Engineer: The target is inosine-5'-monophosphate dehydrogenase, with this sequence: MKTVAQLLKLKDQKNQEVHQIKPDHMVLEALMKMAEKNVGALLVVENDEVLGIISERDYARKLVLHGRSSVGTPVRDIMVSPVITVNTHQTVDTCLGIMSDKRLRHLPVVEDGKLIGLLSIGDLVKEAIAEQAELIRQLEQYIRGE

The starting minibinder is: GPFPEGRLVIIKDEEELRRVIEEFLREEGREDDITDEELDRLVRILRRNYDIVLSAEILRALVEEVIDRR

Predicted complex (target, then binder):
């Protein structure tokens, strides 16, 4: 069973940069940064503190459906807050449990007060399925192969 | 072969799961107007026909992501 630390190493060390935005920036600025960086979510950070998460899904559900302007709405008004964080020693299964129980799609990784990374539901699912497939392959080889 | 339950298909990676979800959505013709009830039904069909280690809530979130990215 992999830890968050192991999963972060597998993702891509170059892409461990966590894209961020300030809470007083406008939603339009967040959307432009998501498009530029090809990401679906940003951490909302101020003074090295993670305040929330803003995502394309939050924009669609909180602004577009309610007719609010992305130019005139600050990020803090639609971000998910407070955040639930995990540390590097927690397991993939624990993180999936948190996402399921709290209906979350992203988990910031914080260690010793420092932002280390961001896990998406896709990251965790990819690992969970890979672990199951590997276990099944090993069991099949043990039964058939000796 | 050695498995007695031939109706279950083992999903080997996340990309395969997303492709299965995409195919179900295409066959249903529900690309724009999926309701919460239709979404729940799709999740049940996926869990019944595939040996997936994921919870229903996680599968629901994945189906929603596939719909959102179309």
């Amino acid at each position: 069973m992999k830890t968050v630390a192991q999963l972060l190493k597998l993702k891509d060390q170059k892409n461990q940069e966590v894209h961020q935005i300030k809470p007083d920036h406008m939603v339009l600025e967040a959307l432009m940064k998501m498009a530029e960086k090809n990401v679906g979510a940003l951490l909302v950070v101020e003074n090295d503190e993670v305040l929330g998460i803003i995502s394309e899904r939050d924009y669609a559900r909180k602004l577009v459906l309610h007719g609010r302007s992305s130019v005139g709405t600050p990020v803090r008004d639609i971000m998910v807050s407070p955040v639930i964080t995990v540390n590097t020693h927690q397991t993939v299964d624990t993180c999936l449990g948190i996402m399921s129980d709290k209906r979350l799609r992203h988990l910031p990784v914080v260690e010793d007060g420092k932002l280390i990374g961001l896990l998406s539901i896709g990251d965790l699912v990819k690992e969970a399925i890979a672990e199951q497939a590997e276990l099944i392959r090993q069991l099949e080889q043990y039964i058939r192969g000796e | 072969g050695p498995f007695p339950e031939g109706r279950l298909v083992i999903i080997k990676d996340e990309e395969e799961l997303r492709r299965v979800i995409e195919e179900f959505l295409r066959e249903e013709g529900r690309e724009d107007d999926i309701t919460d009830e239709e979404l729940d039904r799709l999740v049940r069909i996926l869990r019944r026909n595939y040996d997936i280690v994921l919870s229903a809530e996680i599968l629901r979130a994945l189906v929603e992501e596939v719909i959102d990215r179309r």

Analyst: All structures and binding outcomes here are computational predictions, and none has been measured.

Engineer: The first mutant puts leucine in place of the binder's Ser55, a loop residue hydrogen-bonded to target Ser100. Is binding better, or not?

Analyst: Not. It's predicted to be far worse, with no reliable binding pose. Leucine is bulkier and has no hydroxyl, so it probably crowds the site and loses the hydrogen bond. The starting design remains the current lead.

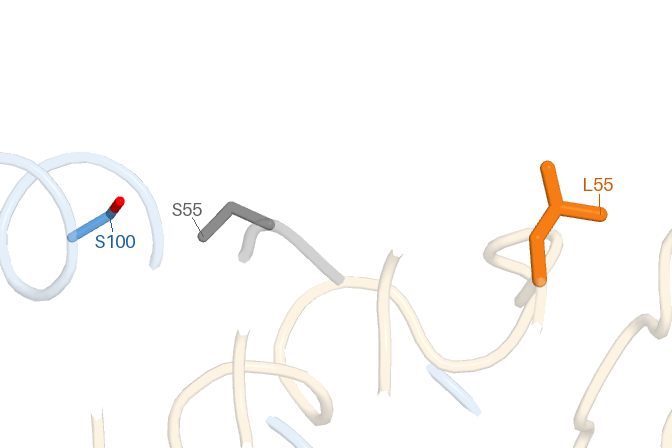
Leucine in place of Ser55, overlaid on the earlier pose, with the old side chain gray, the new one orange and target Ser100 blue. Here and below, any dashes link polar atoms that lie close in one sampled model; only those that persist from model to model count as bonds in the text.

Engineer: In binder helix 3, take aspartate in place of Glu57 and leucine in place of Asp68. Glu57 touches target Ser100 and forms a salt bridge with target Arg103, while Asp68 pairs with target Arg57. Stronger or weaker?

Analyst: Weaker, in the prediction. Asp57 keeps only the Ser100 contact, and Leu68 has no stable partner. Losing both salt bridges is the likely cause, though their effects can't be separated.

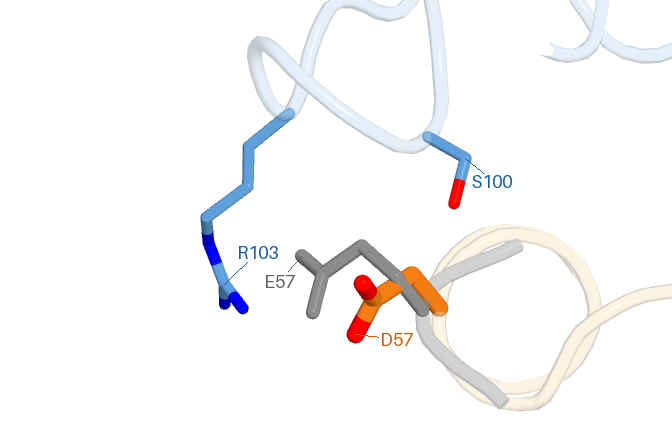
Aspartate in place of Glu57, with target Ser100 and Arg103.

Engineer: Consider glycine in place of Glu14, which meets target Lys126 from helix 1, plus valine in place of Leu54, a loop residue against target Val125. Do they damage the interface?

Analyst: Yes, predicted binding suffers badly, and no convincing pose emerges. Glycine may loosen the helix and valine may fall short of Val125, but either mutation could be responsible.

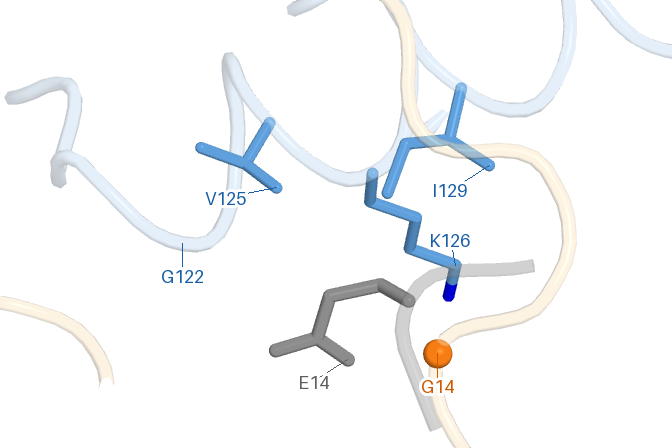
Glycine in place of Glu14, overlaid near target Gly122, Val125, Lys126 and Ile129.

Engineer: Is binding gained or reduced with arginine in place of Glu57, the partner of target Ser100 and Arg103?

Analyst: Reduced, as modelled. The binder adopts a different pose, where its new arginine pairs with target Glu56 and hydrogen-bonds to the backbone of target Val39. Repulsion from Arg103 plausibly disfavours the original arrangement.

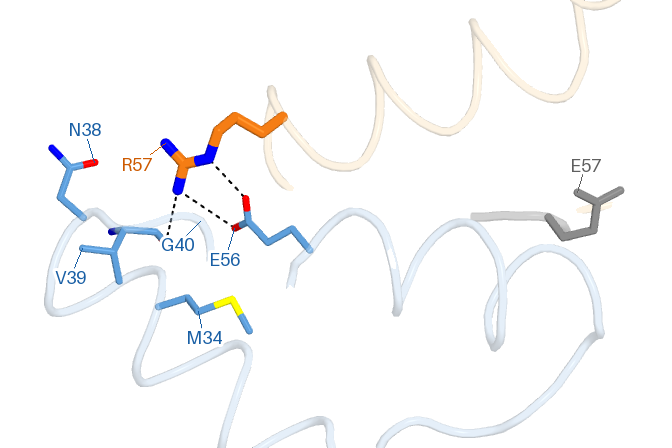
Arginine in place of Glu57 near target Val39 and Glu56, with the old binder overlaid on the new pose.

Engineer: Comment on whether serine in place of Pro2, a loop residue without a lasting target contact, favours or disfavours binding.

Analyst: It does neither; predicted binding is about the same. Ser2 also lacks a steady partner, which may explain the tolerance. Binder Glu65 gains a salt bridge to target Arg105, but the mutation isn't kept.

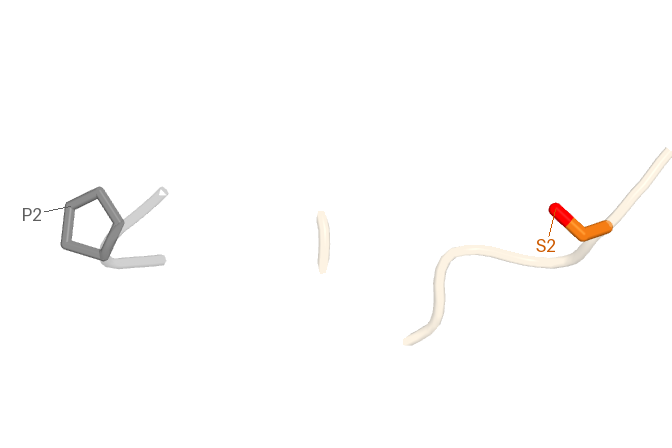
Serine in place of Pro2, with the old binder overlaid on the new pose and no target residue nearby.

Engineer: Ile58, in binder helix 3, nestles against target Leu96, Met99, Ser100 and Ile121. Is binding better with methionine in place of Ile58?

Analyst: No, it's computed to be much worse, without a dependable pose. Methionine is hydrophobic too, but its long, flexible chain probably fits this mostly nonpolar patch less well than branched isoleucine.

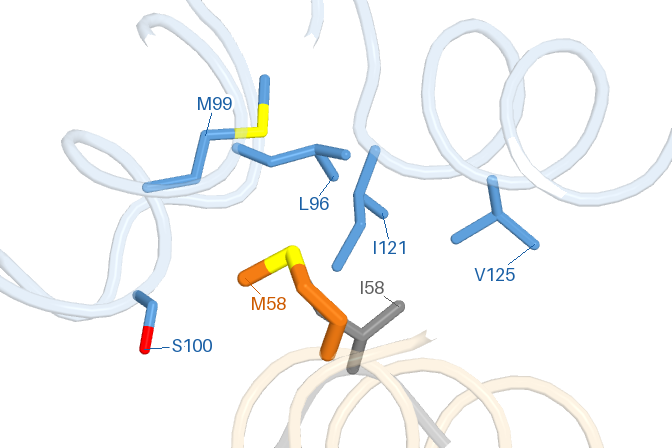
Methionine in place of Ile58, with target Leu96, Met99, Ser100, Ile121 and Val125.

Engineer: Now take valine in place of Ile52 and glutamine in place of Glu64. Loop residue Ile52 grazes target Gln132, and Glu64, in helix 3, forms salt bridges with target Arg57 and Arg105. Stronger or weaker?

Analyst: Stronger, by prediction, so this mutant becomes the current lead. Val52 rests on target Ile129, while Gln64 only brushes target Arg57, Arg61 and Arg105. Binder Glu14 gains contact with target Gly122, and binder Val53 loses its packing against Gln132. Better loop packing may outweigh the lost salt bridges, but neither mutation can take the credit alone.

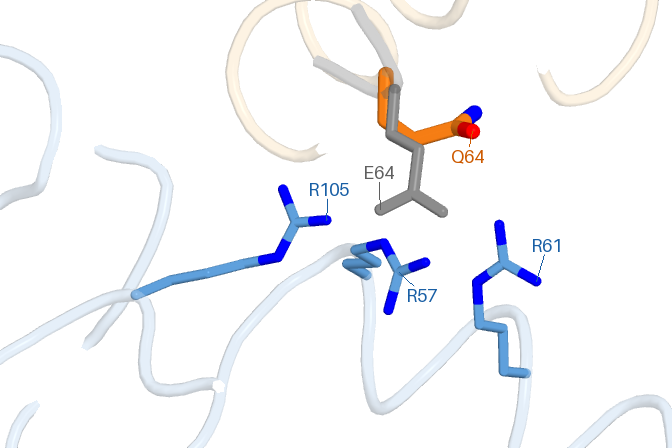
Glutamine in place of Glu64, with target Arg57, Arg61 and Arg105.

Engineer: Can you tell me whether isoleucine in place of Lys12, a loop residue skimming target Ile129 and Ala133, damages the interface?

Analyst: Yes, binding is expected to suffer greatly, and the binder can't be placed with confidence. Lysine's faint contacts don't explain so large a loss.

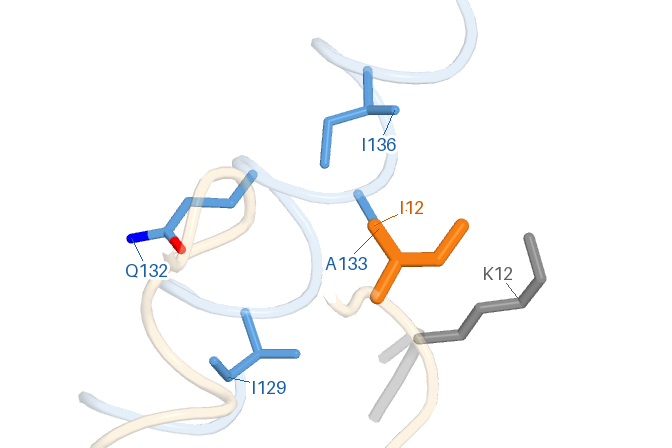
Isoleucine in place of Lys12, overlaid near target Ile129, Gln132, Ala133 and Ile136.

Engineer: Is binding gained or reduced with threonine in place of Val53, a loop residue with a backbone hydrogen bond to target Gln132?

Analyst: Sharply reduced in the prediction, with no trustworthy pose. Threonine resembles valine in shape, so its hydroxyl may disturb the loop, although the backbone bond alone doesn't account for this.

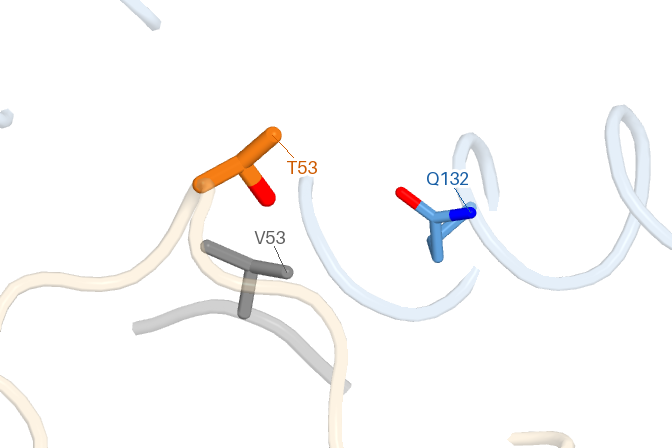
Threonine in place of Val53, with target Gln132.

Engineer: In helix 3, take aspartate in place of both Glu57 and Ala61. Glu57 contacts target Ser100 and Arg103, and Ala61 has a backbone hydrogen bond to target Arg105. Does the pair favour or disfavour binding?

Analyst: It strongly disfavours predicted binding, leaving the pose unresolved. Asp57 may be too short to reach Arg103, and Asp61 may force a charge into a tight space. Their shares of the loss are unknown.

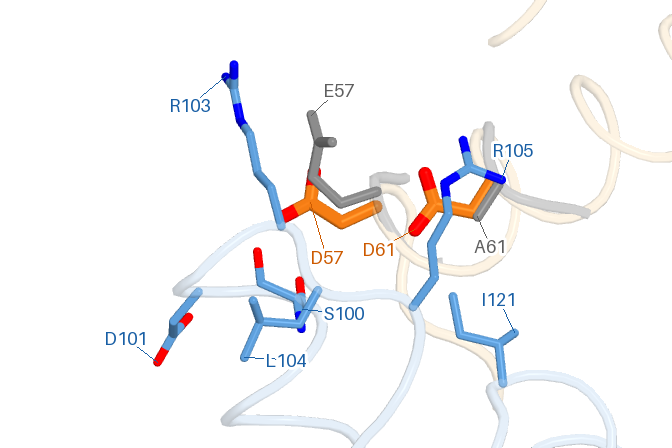
Aspartate in place of both Glu57 and Ala61, overlaid near target Ser100, Asp101, Arg103 and Arg105.

Engineer: Is binding better with glutamate in place of Asp51, a loop residue lying against target Ile136?

Analyst: No, it's modelled as worse. Glu51 makes a backbone hydrogen bond to target Gln132, which binder Val53 now packs against, and binder Ile11 replaces Val52 on target Ile129. The longer acid seems to shift the loop unfavourably.

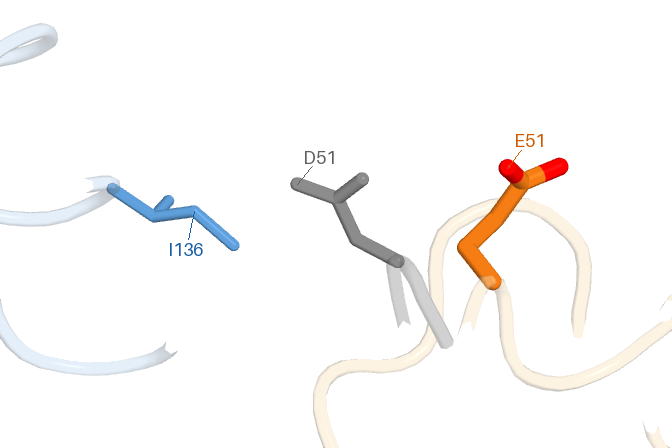
Glutamate in place of Asp51, with target Ile136.

Engineer: Pick the word for binding with valine in place of Ile58, on the target's Leu96, Met99, Ser100 and Ile121 patch: stronger or weaker?

Analyst: Far weaker, as computed, and no credible pose remains. Valine keeps the branching but is a carbon short. Together with the methionine mutant, this suggests that the patch selects for both size and shape.

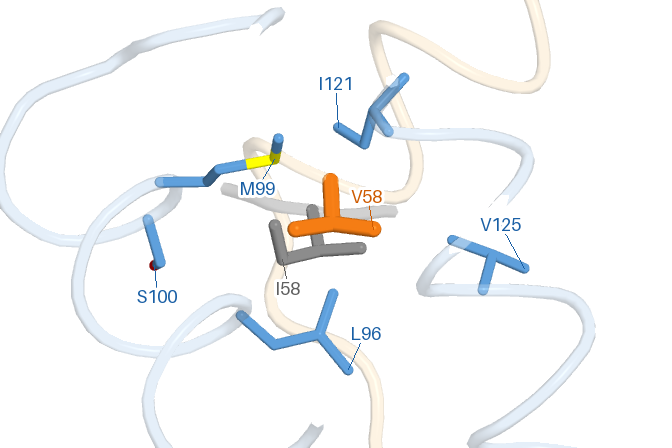
Valine in place of Ile58, with target Leu96, Met99, Ser100, Ile121 and Val125.

Engineer: In the current lead, Glu14 touches target Gly122 and Lys126. Does alanine in place of Glu14 damage the interface?

Analyst: Yes, predicted binding falls steeply, and the pose is uncertain. Alanine suits helices, so lost side-chain contact is a likelier cause than a loosened helix.

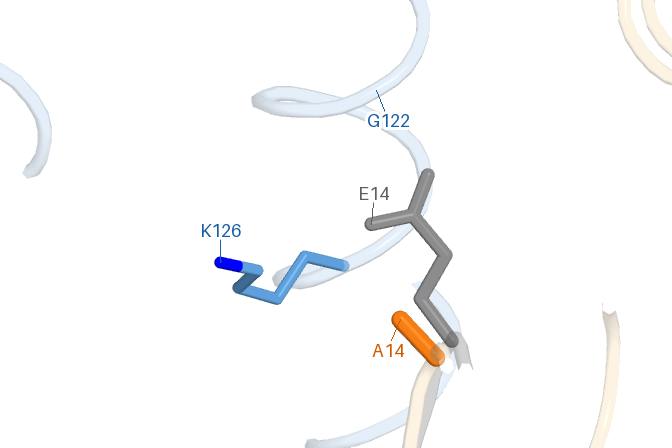
Alanine in place of Glu14, overlaid near target Gly122 and Lys126.

Engineer: Is binding gained or reduced with glycine in place of Asp51, the loop's contact with target Ile136?

Analyst: Gained, according to the prediction, and the mutation joins the current lead. Gly51 only grazes target Gln132 and Ile136, while binder Leu8 settles against Ile136 and binder Val52 leaves target Ile129. Removing an acid beside a hydrophobic residue may help where lengthening it doesn't, and glycine may also relax the loop.

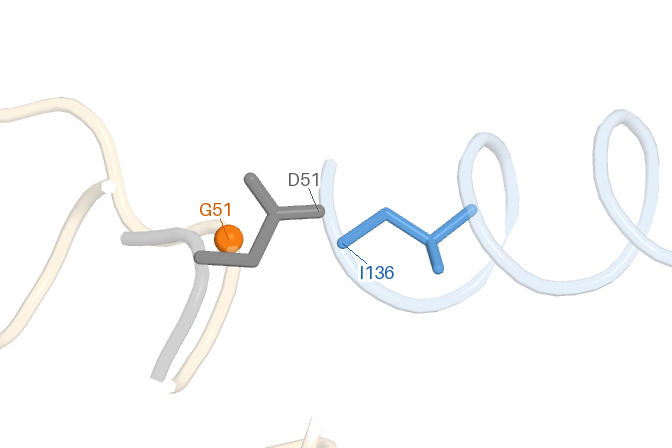
Glycine in place of Asp51, with target Ile136.

Engineer: Take proline in place of Val53, whose backbone bond is to target Gln132, and glutamate in place of Gln64, which brushes target Arg57, Arg61 and Arg105. Does that favour or disfavour binding?

Analyst: Neither; computed binding is about equal, so the current lead stands. Pro53 lies against Gln132, Glu64 regains its salt bridges to Arg57 and Arg105, and binder Gly51 gains a backbone hydrogen bond to Gln132. However, binder Leu8, Ile10 and Glu14 lose contact with target Ile136, Ala133 and Gly122, respectively. The gains and losses may cancel.

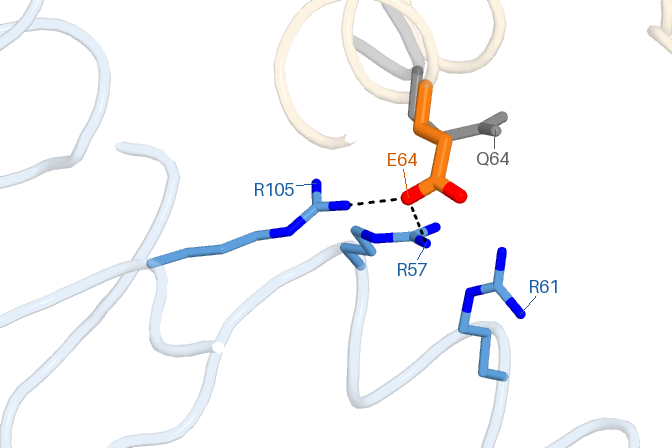
Glutamate in place of Gln64, with target Arg57, Arg61 and Arg105.

Engineer: The current lead's Glu57 still touches target Ser100 and pairs with target Arg103. Is binding better with arginine in place of Glu57 in this background?

Analyst: No, it's predicted to be far worse, this time without a reliable alternative pose. Putting like charges together is again the probable cause.

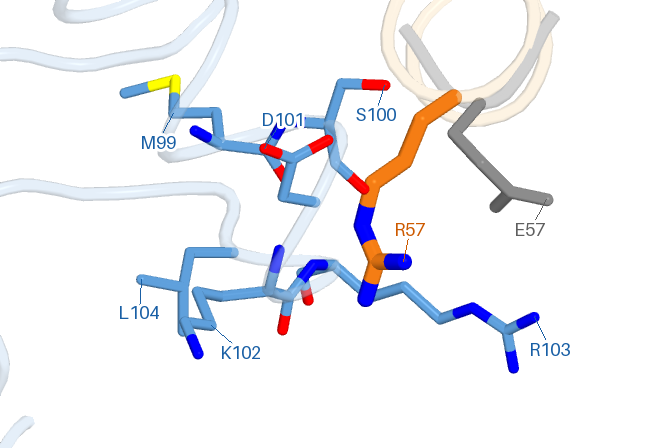
Arginine in place of Glu57, overlaid near target Ser100, Lys102 and Arg103.

Engineer: Combine arginine in place of Glu57, at that same salt bridge, with isoleucine in place of Gly6, a loop residue with no regular target partner. Stronger or weaker?

Analyst: Much weaker, as modelled, with no settled pose. The arginine causes a large loss by itself, so this says little about Ile6 except that it offers no rescue.

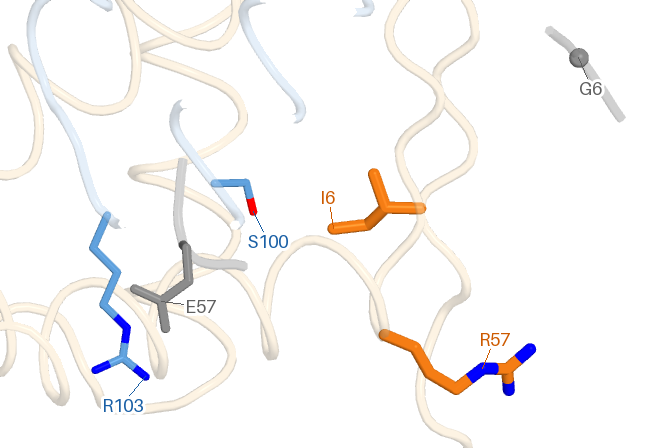
Arginine in place of Glu57 and isoleucine in place of Gly6, overlaid with target Ser100 and Arg103.

Engineer: Would threonine in place of Glu14, helix 1's contact with target Gly122 and Lys126, damage the interface?

Analyst: No, it's expected to benefit binding, and this mutant becomes the current lead. Thr14 keeps the Lys126 contact and trades Gly122 for target Val125. Its branched side chain probably supplies packing that alanine and glycine can't, so a negative charge seems unnecessary here.

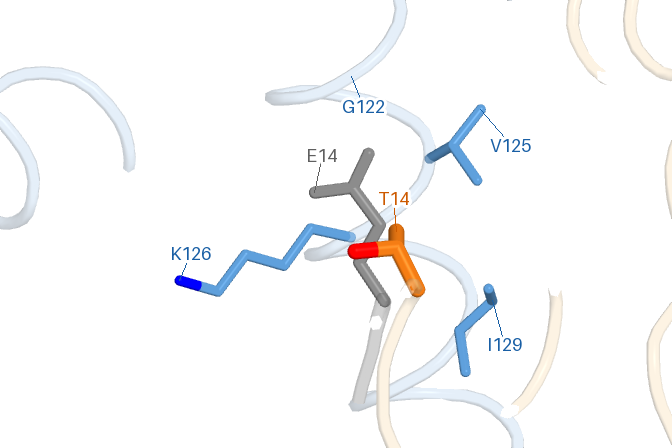
Threonine in place of Glu14, with target Gly122, Val125, Lys126 and Ile129.

Engineer: Take glycine in place of Lys12, which skims target Ile129, Ala130 and Ala133, and lysine in place of Leu17, which leans on Ile129 from helix 1. Is binding gained or reduced?

Analyst: Greatly reduced in the prediction, with no clear pose. Lys17 would put a charge against a hydrophobic residue, but position 12 is sensitive in the isoleucine mutant, so either mutation may be responsible.

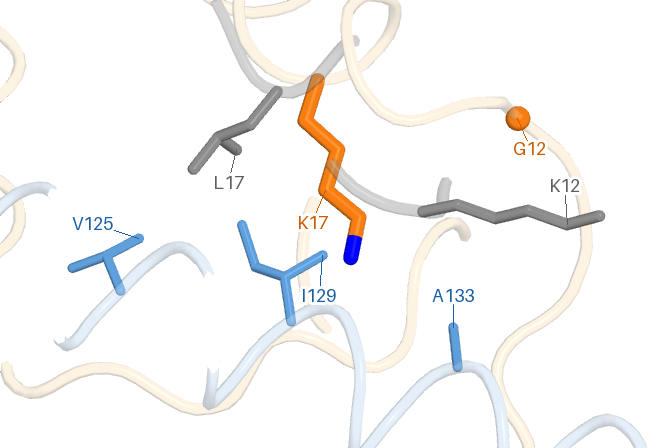
Glycine in place of Lys12 and lysine in place of Leu17, overlaid near target Val125, Ile129 and Ala133.

Engineer: Which design ranks best overall?

Analyst: The one with glycine in place of Asp51, valine in place of Ile52, glutamine in place of Glu64 and threonine in place of Glu14. It has a confidently modelled interface and is predicted to bind far better than the start: GPFPEGRLVIIKDTEELRRVIEEFLREEGREDDITDEELDRLVRILRRNYGVVLSAEILRALVQEVIDRR

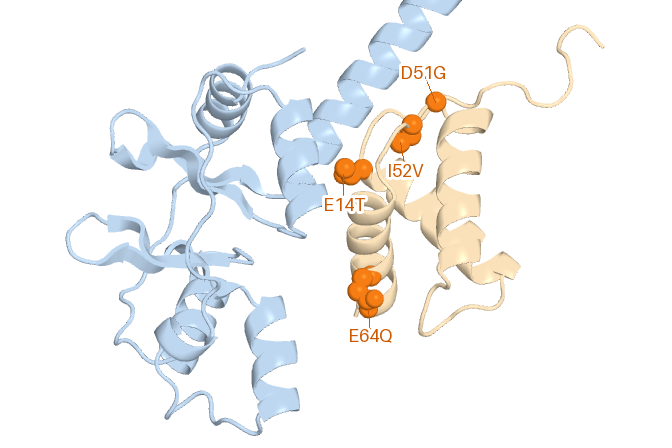
The whole final complex, with the target pale blue, the binder pale orange and side chains that differ from the start as orange spheres.

Engineer: What does this target want from a binder?

Analyst: The predictions favour closely fitted hydrophobic side chains along the target's helices, notably isoleucine at binder position 58 against target Leu96, Met99 and Ile121. Binder Leu54 and Leu62 cover target Val125, binder Leu17 meets target Ile129, and binder Leu8 and Ile10 meet target Ile136, though no mutant isolates these.

Around them, the predictions favour serine at 55 to hydrogen-bond with target Ser100, glutamate at 57 to reach target Arg103, threonine at 14 for packing, and glycine at 51. Binder Glu65 and Asp68 pair with target Arg105 and Arg57, whereas an acid at 64 appears dispensable.

In the binder, they argue against a positive charge at 57, methionine or valine at 58, a bulky nonpolar residue at 55, a tiny side chain at 14, a longer acid at 51, threonine at 53 and isoleucine at 12.